The target is a rubrerythrin diiron-binding domain-containing protein from an unclassified member of the Acidobacteriota.

Target sequence: MAEIQSVLRPLEQFERLMHEIYNELADAFVEDAEAAGLFSRLAFEEDSHLRQVQFLRRLVRQNTAHFGNVEIDLDVLMREVEELERALEAARRFSLHEALVIAIQFEGGVAELHARQAIAKANPDVARTLGNLHAGDERHRNALIELASRRGFRTS

Starting binder, a 66-residue minibinder: SSESEIRNLRNIVKFALRILEEKQKDGGGNEEQEEFVREIRERAKKAKSEDELFELIEEVLDFLDR

Predicted structure:
């Protein structure tokens, strides 16, 4: 069992790193209007998710006793965050093919989803908000796969 | 897309107001807090953009920090 803040903190880091990675990719591929446009849109959407998690963290701080403990294996989430940190460090060096493979992998990762589901299960008051954030991940992944397909890149 | 994000942000506003109302019961509510809650609820219903809703959430959190 983990206190809700100990789960929300790495979840915020996940959203922030996704936002930063997409911004770096948009800049790195600025000469490719289609790719830069996609990465910029994804960065914008991840910023909204980041701000929503930040708001939830502030709300929890205002009334911590209202929120139940969460059943989760934080090591899995923390390892995904570490992978994102390494990807951010390398973001300006990726080829477009590498960038798409990495982005698709992160958008398809289950640790973030499981963290949101675990929080929502223990805290029904936030369940709708956290559950709805996942719906965008499928759309993101599909857009990345579609671009890779148009460019003839394998992504599996 | 942005419609689902707007719904999510409205839900966060509602959640923040519920926390404010719970603290109001503990400390004794006052007319200023009740008017603030009514105002924010009305603005959240009318809000059409994420930016408007982000502003509302910030206002509620600032009120809570007082």
């Amino acid at each position: 069992m983990a206190e809700i803040q100990s789960v929300l903190r790495p979840l915020e880091q996940f959203e922030r790193l996704m936002h930063e990675i997409y911004n770096e990719l948009a800049d790195a591929f600025v000469e490719d209007a289609e790719a830069a446009g996609l990465f910029s849109r994804l960065a914008f959407e991840e910023d909204s998710h980041l701000r929503q998690v930040q708001f939830l963290r502030r709300l929890v701080r205002q009334n911590t006793a209202h929120f139940g403990n969460v059943e989760i294996d934080l090591d899995v989430l923390m390892r995904e965050v570490e992978e994102l940190e390494r990807a951010l460090e390398a973001a300006r060096r990726f080829s477009l093919h590498e960038a798409l493979v990495i982005a698709i992998q992160f958008e398809g990762g289950v640790a973030e989803l499981h963290a949101r589901q675990a929080i929502a299960k223990a805290n029904p008051d936030v369940a709708r908000t956290l559950g709805n954030l996942h719906a965008g991940d499928e759309r993101h992944r599909n857009a990345l796969i579609e671009l890779a397909s148009r460019r003839g890149f394998r992504t599996s | 897309s942005s419609e689902s994000e707007i719904r999510n942000l409205r839900n966060i506003v509602k959640f923040a107001l519920r926390i404010l109302e719970e603290k109001q019961k503990d400390g004794g509510g006052n007319e200023e807090q009740e008017e603030f809650v009514r105002e924010i609820r009305e603005r959240a219903k009318k809000a059409k953009s994420e930016d408007e809703l982000f502003e509302l959430i910030e206002e509620v959190l600032d009120f809570l920090d007082r």

Nothing here was measured at the bench: the structures, their contacts and every effect on binding are computed predictions.

The first design carried two mutations, R to V at position 18 and L to A at position 61. In the starting binder, which served as the first template, R18 sat on helix 1 and formed a salt bridge with the target's D125. L61, on helix 3, packed against the target's F55, R58 and L59. The double mutant was expected to reduce affinity, so the template stayed as it was. V18 had no steady contact with the target, and A61 kept F55 and R58 but lost L59. Elsewhere, the binder's E5 and E50 each lost a hydrogen bond to the target's S48. A likely reason is that valine cannot replace a positive charge facing D125, and alanine offers less greasy surface than leucine. The pair was tested together, so the blame cannot be divided.

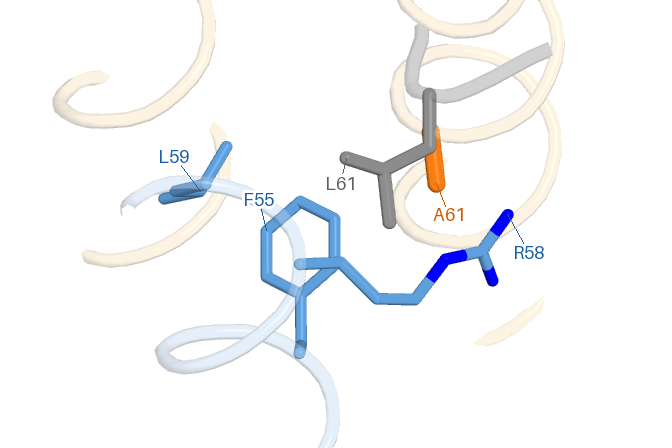
L to A at position 61 of the binder, with the target's F55, R58 and L59; the old side chain is gray, the new one orange and the target's residues blue. Each close-up shows one of several predicted models, with close polar atoms joined by dashes; only those that persist from model to model count as bonds in the text.

The second design made four mutations to the same template: I to Q at position 19, E to L at position 22, L to Y at position 64 and D to T at position 65. On helix 1, I19 packed on the target's L59 and F67, while E22 hydrogen-bonded to N63. Near the end of helix 3, L64 packed on the target's Q62 and D65 hydrogen-bonded to it. By the model, this design was less likely to bind, and the template was kept. Q19 swapped its greasy contacts for a hydrogen bond to N63. L22 had only a slight contact with H66, Y64 still packed on Q62, and T65 packed on Q62 without the hydrogen bond. The pattern suggests a polarity mismatch: a polar side chain now faced L59 and F67, and a greasy one replaced the acid at 22. Four changes at once leave the individual effects unknown.

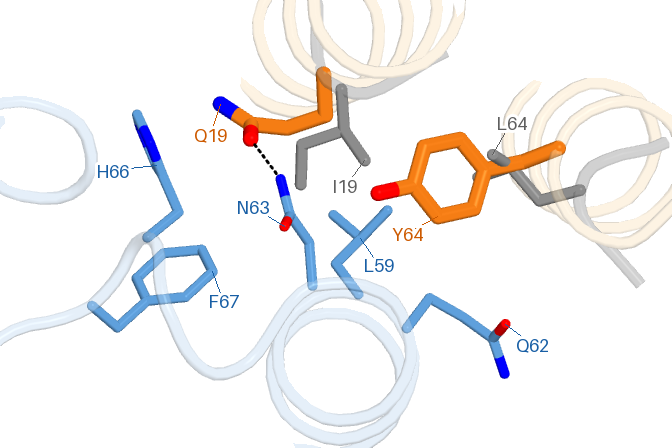
I to Q at position 19 and L to Y at position 64 of the binder, with the target's L59, Q62, N63, H66 and F67.

The third design changed a single residue, L to Q at position 64. In the template, L64 packed on the target's Q62, a polar partner for a greasy side chain. The mutation was predicted to boost binding, and the design became the new template. Q64 hydrogen-bonded to the target's N63. Around it, I19 also packed on N63, K23 exchanged its hydrogen bond with the Q62 side chain for one with N63, and D51 formed a salt bridge with the target's R51. One contact went the other way, as E58 no longer packed on F55. Because the mutation stood alone, the gain can be assigned to it. The probable reason is that glutamine can hydrogen-bond with this polar patch and leucine cannot.

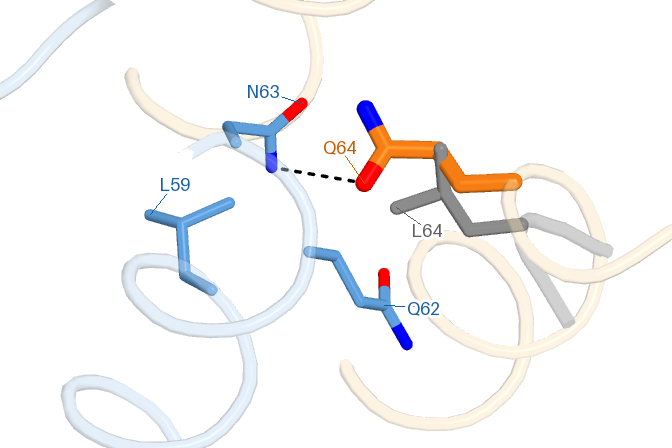
L to Q at position 64 of the binder, with the target's L59, Q62 and N63.

The fourth design combined N to V at position 11 with A to G at position 16, both on helix 1. N11 lay at the edge of the interface, in light contact with the target's R128 and N132, and A16 lightly touched L59. The pair was a much poorer predicted binder, and the template did not change. V11 packed on R128, and G16 made only slight contact with F55 and L59. Further away, the salt bridge between the binder's D51 and the target's R51 was gone. Placing a greasy valine beside a charged arginine is a plausible weakness, but the contacts do not account for so large a drop.

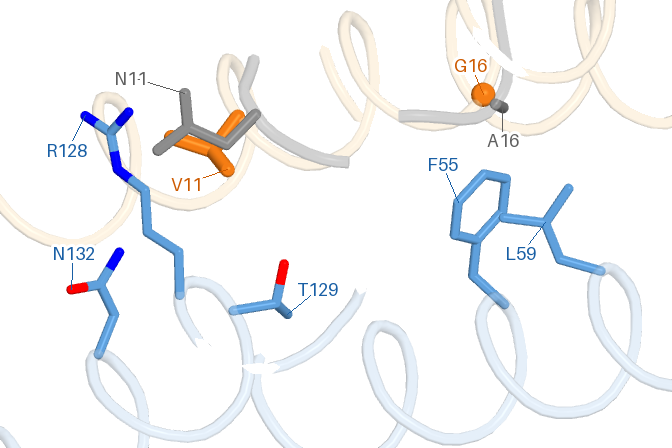
N to V at position 11 and A to G at position 16 of the binder, with the target's F55, L59, R128, T129 and N132.

The fifth design held four mutations: I to L at position 12, I to L at position 19, E to Q at position 50 and I to L at position 57. In the template, I12 packed on the target's Q52 and T129, I19 on L59, N63, H66 and F67, and I57 on F55. E50 hydrogen-bonded to S48. This set was expected to enhance affinity and was carried forward as the template. L19 and L57 kept all the contacts of the isoleucines they replaced, and Q50 kept the hydrogen bond to S48 without the negative charge. L12 loosened, touching F55, L56 and T129 only lightly. L61 regained F55, and Q64 now packed on Q62 as well. Leucine and isoleucine are equally greasy but differently shaped, so a better fit is a fair guess. Which of the four mutations mattered remains open.

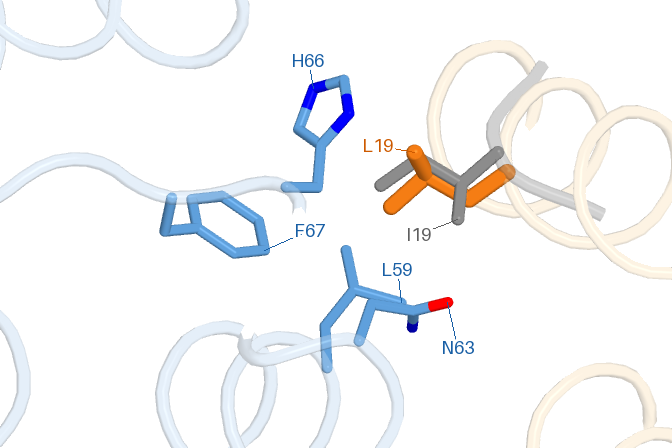
I to L at position 19 of the binder, with the target's L59, N63, H66 and F67.

The sixth design tested L to K at position 19 by itself. L19 packed on the target's L59, N63, H66 and F67. The mutation was predicted to diminish binding, and the template stood. K19 formed a salt bridge with D125 and still packed on L59, but it lost N63, H66 and F67, and the neighbouring F15 lost F67 too. The new salt bridge apparently did not repay the lost greasy packing.

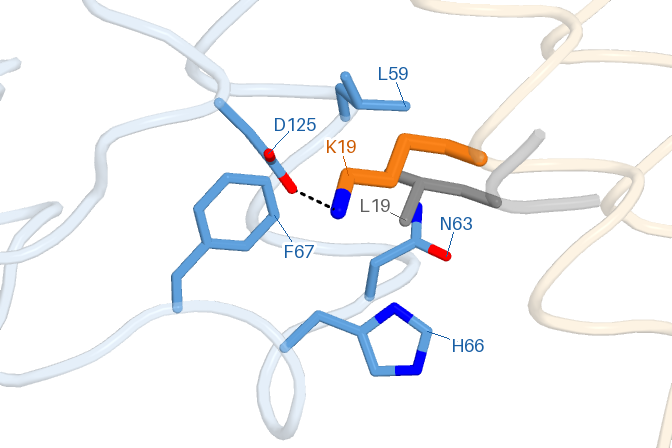
L to K at position 19 of the binder, with the target's L59, N63, H66, F67 and D125.

The seventh design paired F to L at position 54 with L to Y at position 61, both on helix 3. F54 packed on the target's R51 and Q52, and L61 on F55, R58 and L59. By the model, this design was far less likely to bind, so the template was retained. L54 held on to R51 only. Y61 packed on R58 and Q62 and hydrogen-bonded to the target's R61, but lost F55 and L59. The D51 to R51 salt bridge and the hydrogen bond from Q64 to N63 also vanished. Losing an aromatic ring at 54 and greasy contact at 61 could both have hurt, and the design does not separate them.

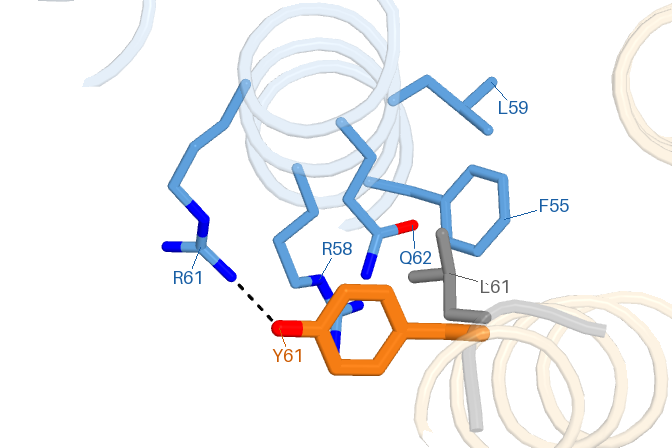
L to Y at position 61 of the binder, with the target's F55, R58, L59, R61 and Q62.

The eighth design placed tyrosine at two positions, L to Y at 19 and L to Y at 57. L19 packed on L59, N63, H66 and F67 of the target, and L57 on F55. A large loss of affinity was expected, and the template remained in place. Taken alone, the new contacts looked good: Y19 kept all four partners and added a hydrogen bond to D125, while Y57 kept F55 and hydrogen-bonded to its backbone. The cost appeared at F15, which lost L59, F67 and V126. The larger tyrosine side chains may have crowded the interface and disturbed that neighbour.

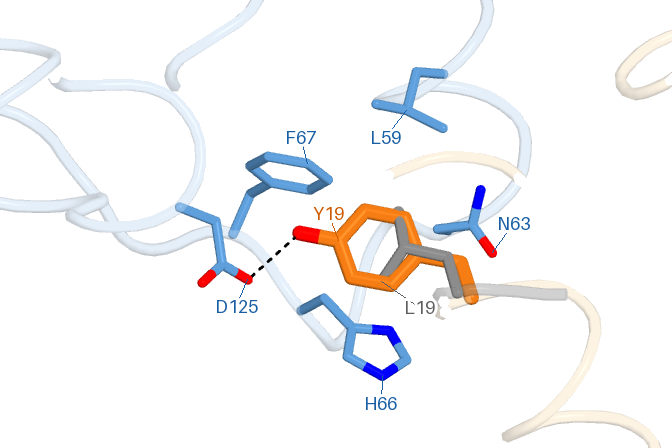
L to Y at position 19 of the binder, with the target's L59, N63, H66, F67 and D125.

The ninth design made one mutation, A to L at position 16. This small helix 1 residue packed on the target's F55. The change gave a poorer predicted binder, and the template was left alone. L16 packed on both F55 and L59, yet F15 lost L59 and F67, and E5 lost its hydrogen bond to H49. Here too, size is the likely problem: the bigger side chain gained a contact of its own while its neighbours lost theirs.

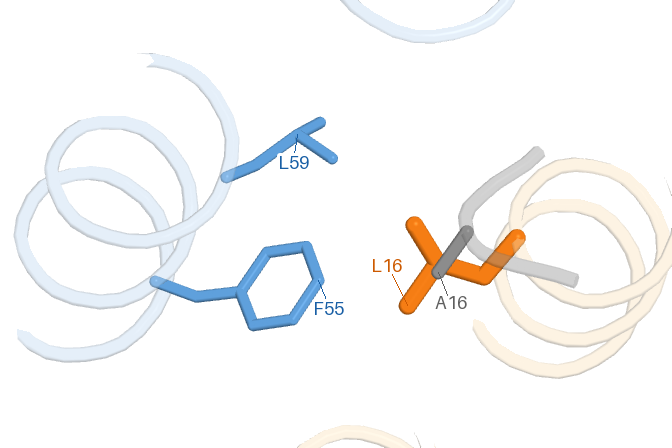
A to L at position 16 of the binder, with the target's F55 and L59.

The tenth design went the other way at the same position, A to G at 16. The template's A16 still packed on F55. Predicted binding was about the same, and the template was kept. G16 only grazed L59, while N11 now packed on R128 and E22 hydrogen-bonded to H66. The methyl group of alanine seems to contribute little here. The result also bears on the earlier pair of N to V at 11 with A to G at 16: glycine alone was nearly neutral, so the valine, or the combination, probably caused most of that large loss, though the two templates differed.

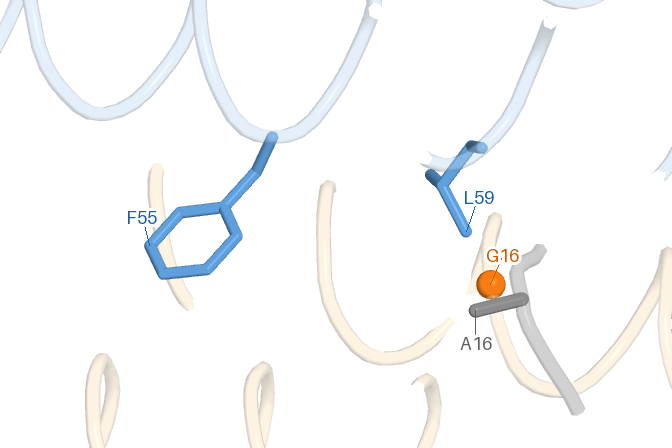
A to G at position 16 of the binder, with the target's F55 and L59.

The eleventh design had four mutations: E to Q at position 5, L to I at position 19, L to Y at position 57 and L to F at position 61. E5 hydrogen-bonded to the target's H49 and Q52, L19 packed on L59, N63, H66 and F67, L57 on F55, and L61 on F55, R58 and L59. This design was a far poorer predicted binder and was not carried forward. Q5 kept its hydrogen bonds and added one to S48, I19 kept all its partners, and Y57 still packed on F55. F61 gained Q62 but lost F55, and F54 lost Q52. Added aromatic bulk at 57 and 61 is a reasonable suspect, especially as tyrosine at 57 had also been part of the earlier double-tyrosine design. Neither was isolated.

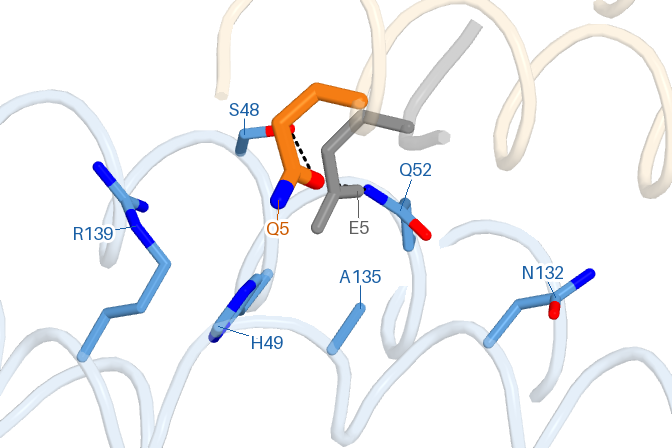
E to Q at position 5 of the binder, with the target's S48, H49, Q52, N132, A135 and R139.

The twelfth design was a small one, D to E at position 51. D51, on helix 3, formed a salt bridge with the target's R51. The model expected essentially unchanged affinity, and the template stayed. E51 made the same salt bridge, although L19 no longer packed on L59. Both side chains carry a negative charge, which is probably what matters opposite an arginine.

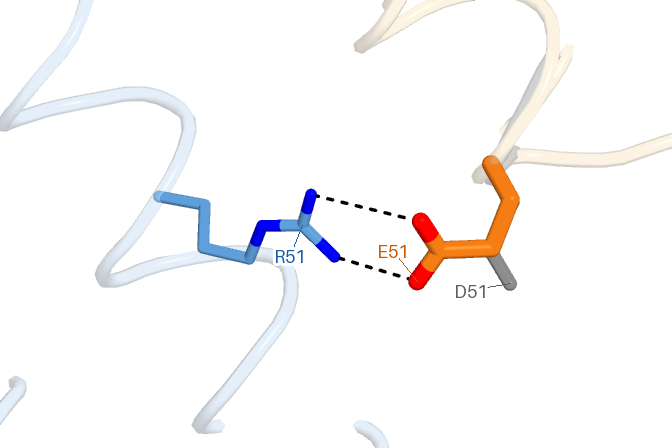
D to E at position 51 of the binder, with the target's R51.

The thirteenth design brought together N to Q at position 8, A to V at position 16, L to V at position 57 and L to K at position 61. N8 hydrogen-bonded to the target's Q52 and N132 and packed on T129 and N132. A16 and L57 both packed on F55, and L61 on F55, R58 and L59. Binding was predicted to diminish greatly, and the template was unchanged. The model could not place this binder on the target with any certainty, so there are no new contacts to interpret. Lysine at 61 would put a positive charge near the target's R58, a possible source of repulsion, but any of the four could have contributed.

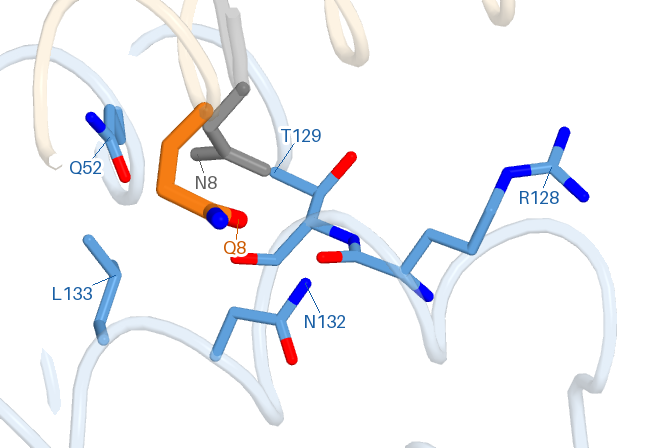
N to Q at position 8 of the binder, with the target's Q52, R128, T129, N132 and L133.

The fourteenth design joined N to E at position 8 with L to K at position 19. N8 had its hydrogen bonds to Q52 and N132, and L19 its packing on L59, N63, H66 and F67. This pair was much less likely to bind, by the model, and the template held. E8 kept N132 but lost the hydrogen bond to Q52. K19 again formed a salt bridge with D125, this time losing L59 and F67. E5 lost its hydrogen bond to Q52, and E58 its salt bridge with R58. Lysine at 19 alone had brought a smaller predicted loss, so the glutamate at 8 probably added to the damage.

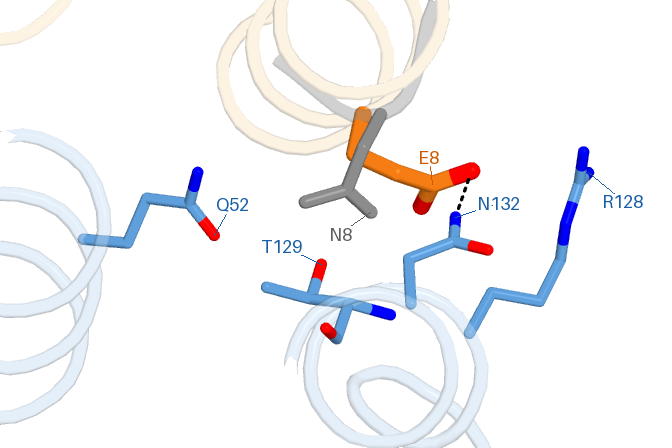
N to E at position 8 of the binder, with the target's Q52, R128, T129 and N132.

The fifteenth design contained N to A at position 8, L to Q at position 12, E to Q at position 58 and L to E at position 61. N8 bonded and packed as before, L12 lightly touched F55, L56 and T129, E58 formed a salt bridge with R58, and L61 packed on F55, R58 and L59. The set was expected to reduce affinity, and the template was kept. A8 retained only packing on N132, Q12 packed on T129, and Q58 barely reached R58. E61 took over the salt bridge with R58, and its backbone hydrogen-bonded to Q62, but F55 and L59 were lost. The charge at 61 perhaps could not make up for the greasy contacts, though four changes together prove nothing about one.

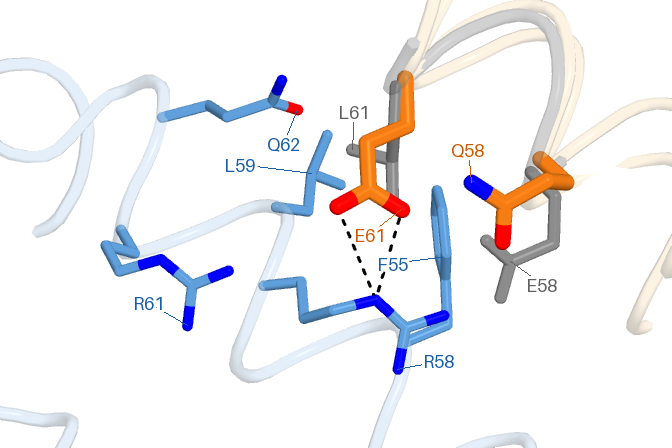
L to E at position 61 and E to Q at position 58 of the binder, with the target's F55, R58, L59, R61 and Q62.

The sixteenth design made R to K at position 18 and L to I at position 61. R18 held its salt bridge with D125, and L61 packed on F55, R58 and L59. This was a better predicted binder and became the new template. K18 preserved the salt bridge. I61 kept all three packing partners, and its backbone hydrogen-bonded to Q62. E22 also gained a hydrogen bond to H66, while F15 and L19 lost L59. Both mutations conserved the chemistry, charge at 18 and greasiness at 61, which may explain why nothing essential was lost. The source of the gain is less clear.

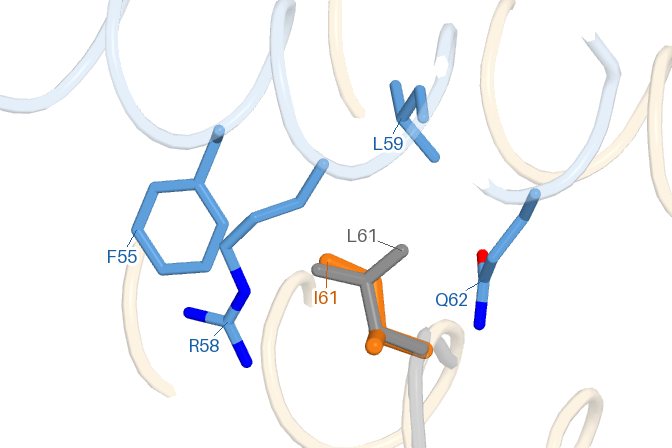
L to I at position 61 of the binder, with the target's F55, R58, L59 and Q62.

The seventeenth design combined L to V at position 19 with F to Y at position 54. In the current template, L19 packed on N63, H66 and F67, and F54 on R51, Q52 and F55. Affinity was expected to fall sharply, and the template did not move. V19 gained L59 but lost F67. Y54 formed hydrogen bonds to S48, both side chain and backbone, and kept R51, but gave up Q52 and F55. Valine is smaller than leucine, and tyrosine brings a polar group to a position that had packed on F55. Either could be at fault, and several neighbours actually gained contacts, so the size of the loss is not fully explained.

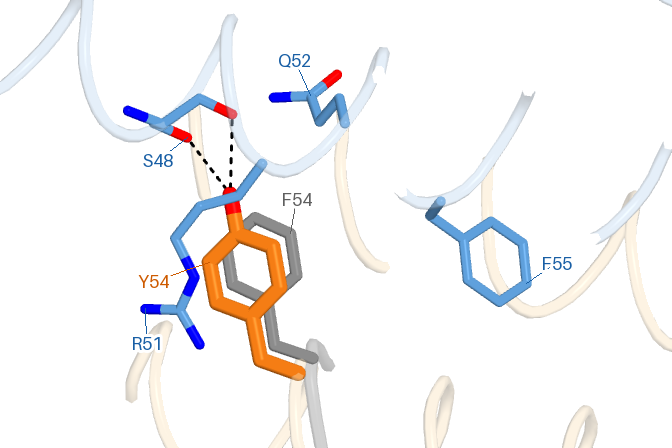
F to Y at position 54 of the binder, with the target's S48, R51, Q52 and F55.

The eighteenth design carried L to I at position 9 and V to I at position 13, both on helix 1. L9 packed on the target's Q52, and V13 had no steady contact with the target. The pair was expected to enhance affinity and was taken forward as the template. I9 still packed on Q52, and I13 still made no steady contact. E5 began to pack on S48, while E22 lost its hydrogen bond to H66 and Q50 lost its own to S48. These contacts do not explain the gain. An effect within the binder itself is possible, but nothing here shows it.

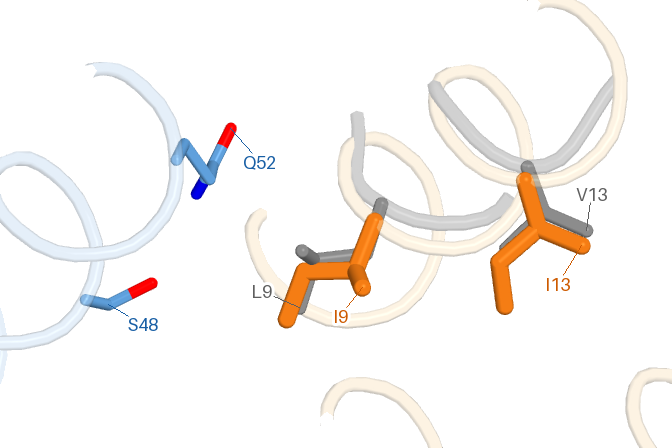
L to I at position 9 and V to I at position 13 of the binder, with the target's S48 and Q52.

The nineteenth design changed S to E at position 4 and D to K at position 65. S4 lightly touched the target's R139, and D65 hydrogen-bonded to Q62. Predicted affinity was level with the template, which was therefore kept. E4 formed a salt bridge with R139. K65 packed on Q62 but lost the hydrogen bond and sat close to R58, another positive charge. A favorable charge pair at one end and an unfavorable one at the other may have cancelled out.

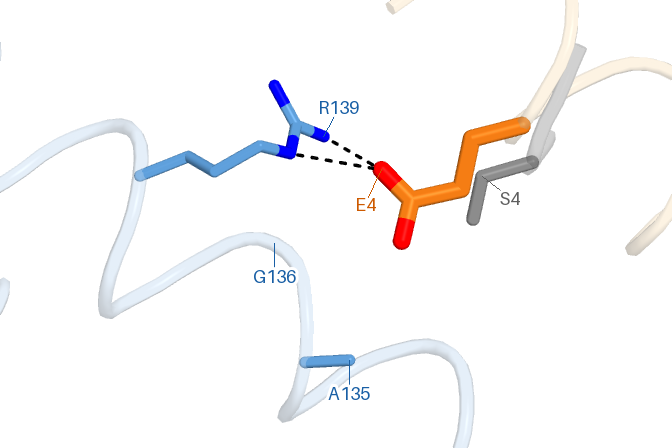
S to E at position 4 of the binder, with the target's A135, G136 and R139.

The best design overall was therefore the one with I at positions 9 and 13, and it was predicted to bind far better than the starting binder.

Final binder: SSESEIRNIRNLIKFALKLLEEKQKDGGGNEEQEEFVREIRERAKKAKSQDELFELLEEVIDFQDR

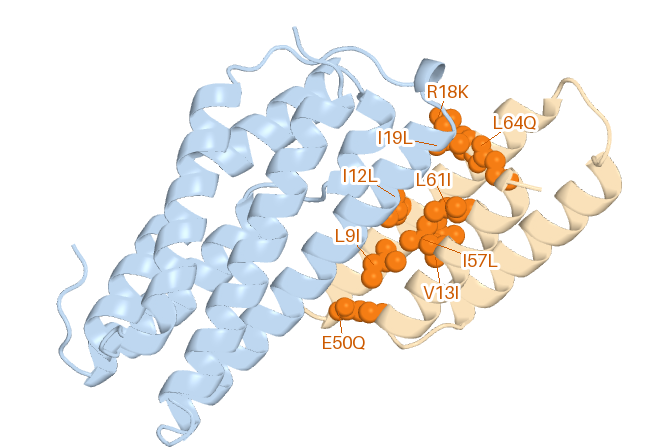
The whole final complex, with the target in pale blue, the binder in pale orange and the side chains that differ from the start as orange spheres.

What the predictions favor for this target is a greasy center with a polar and charged rim. At position 19, leucine served best, facing N63, H66 and F67. Lysine there was worse on its own, and glutamine, tyrosine, isoleucine and valine appeared only in losing combinations, although isoleucine was also the starting residue. Position 61 favors leucine or isoleucine against F55, R58 and L59; alanine, tyrosine, phenylalanine, lysine and glutamate all appeared in poorer designs, never alone. Phenylalanine at 54 and leucine at 57 look worth keeping, with the same caution. Position 16 wants a small residue: glycine was about neutral and leucine was worse.

Around that center, polar partners matter. Glutamine at 64 has the clearest support, since it improved the prediction alone and could hydrogen-bond to N63. An acid at 51, of either length, suits the target's R51, and a positive charge at 18 suits D125. Asparagine at 8 is best left in place, as every design that replaced it fared worse, always alongside other changes. Positions 4 and 65 tolerated their joint change.

The main things to avoid are extra bulk near F15, charge in place of greasy packing at 19, and a new hydrogen bond or salt bridge bought by giving up contact with F55, L59 or F67.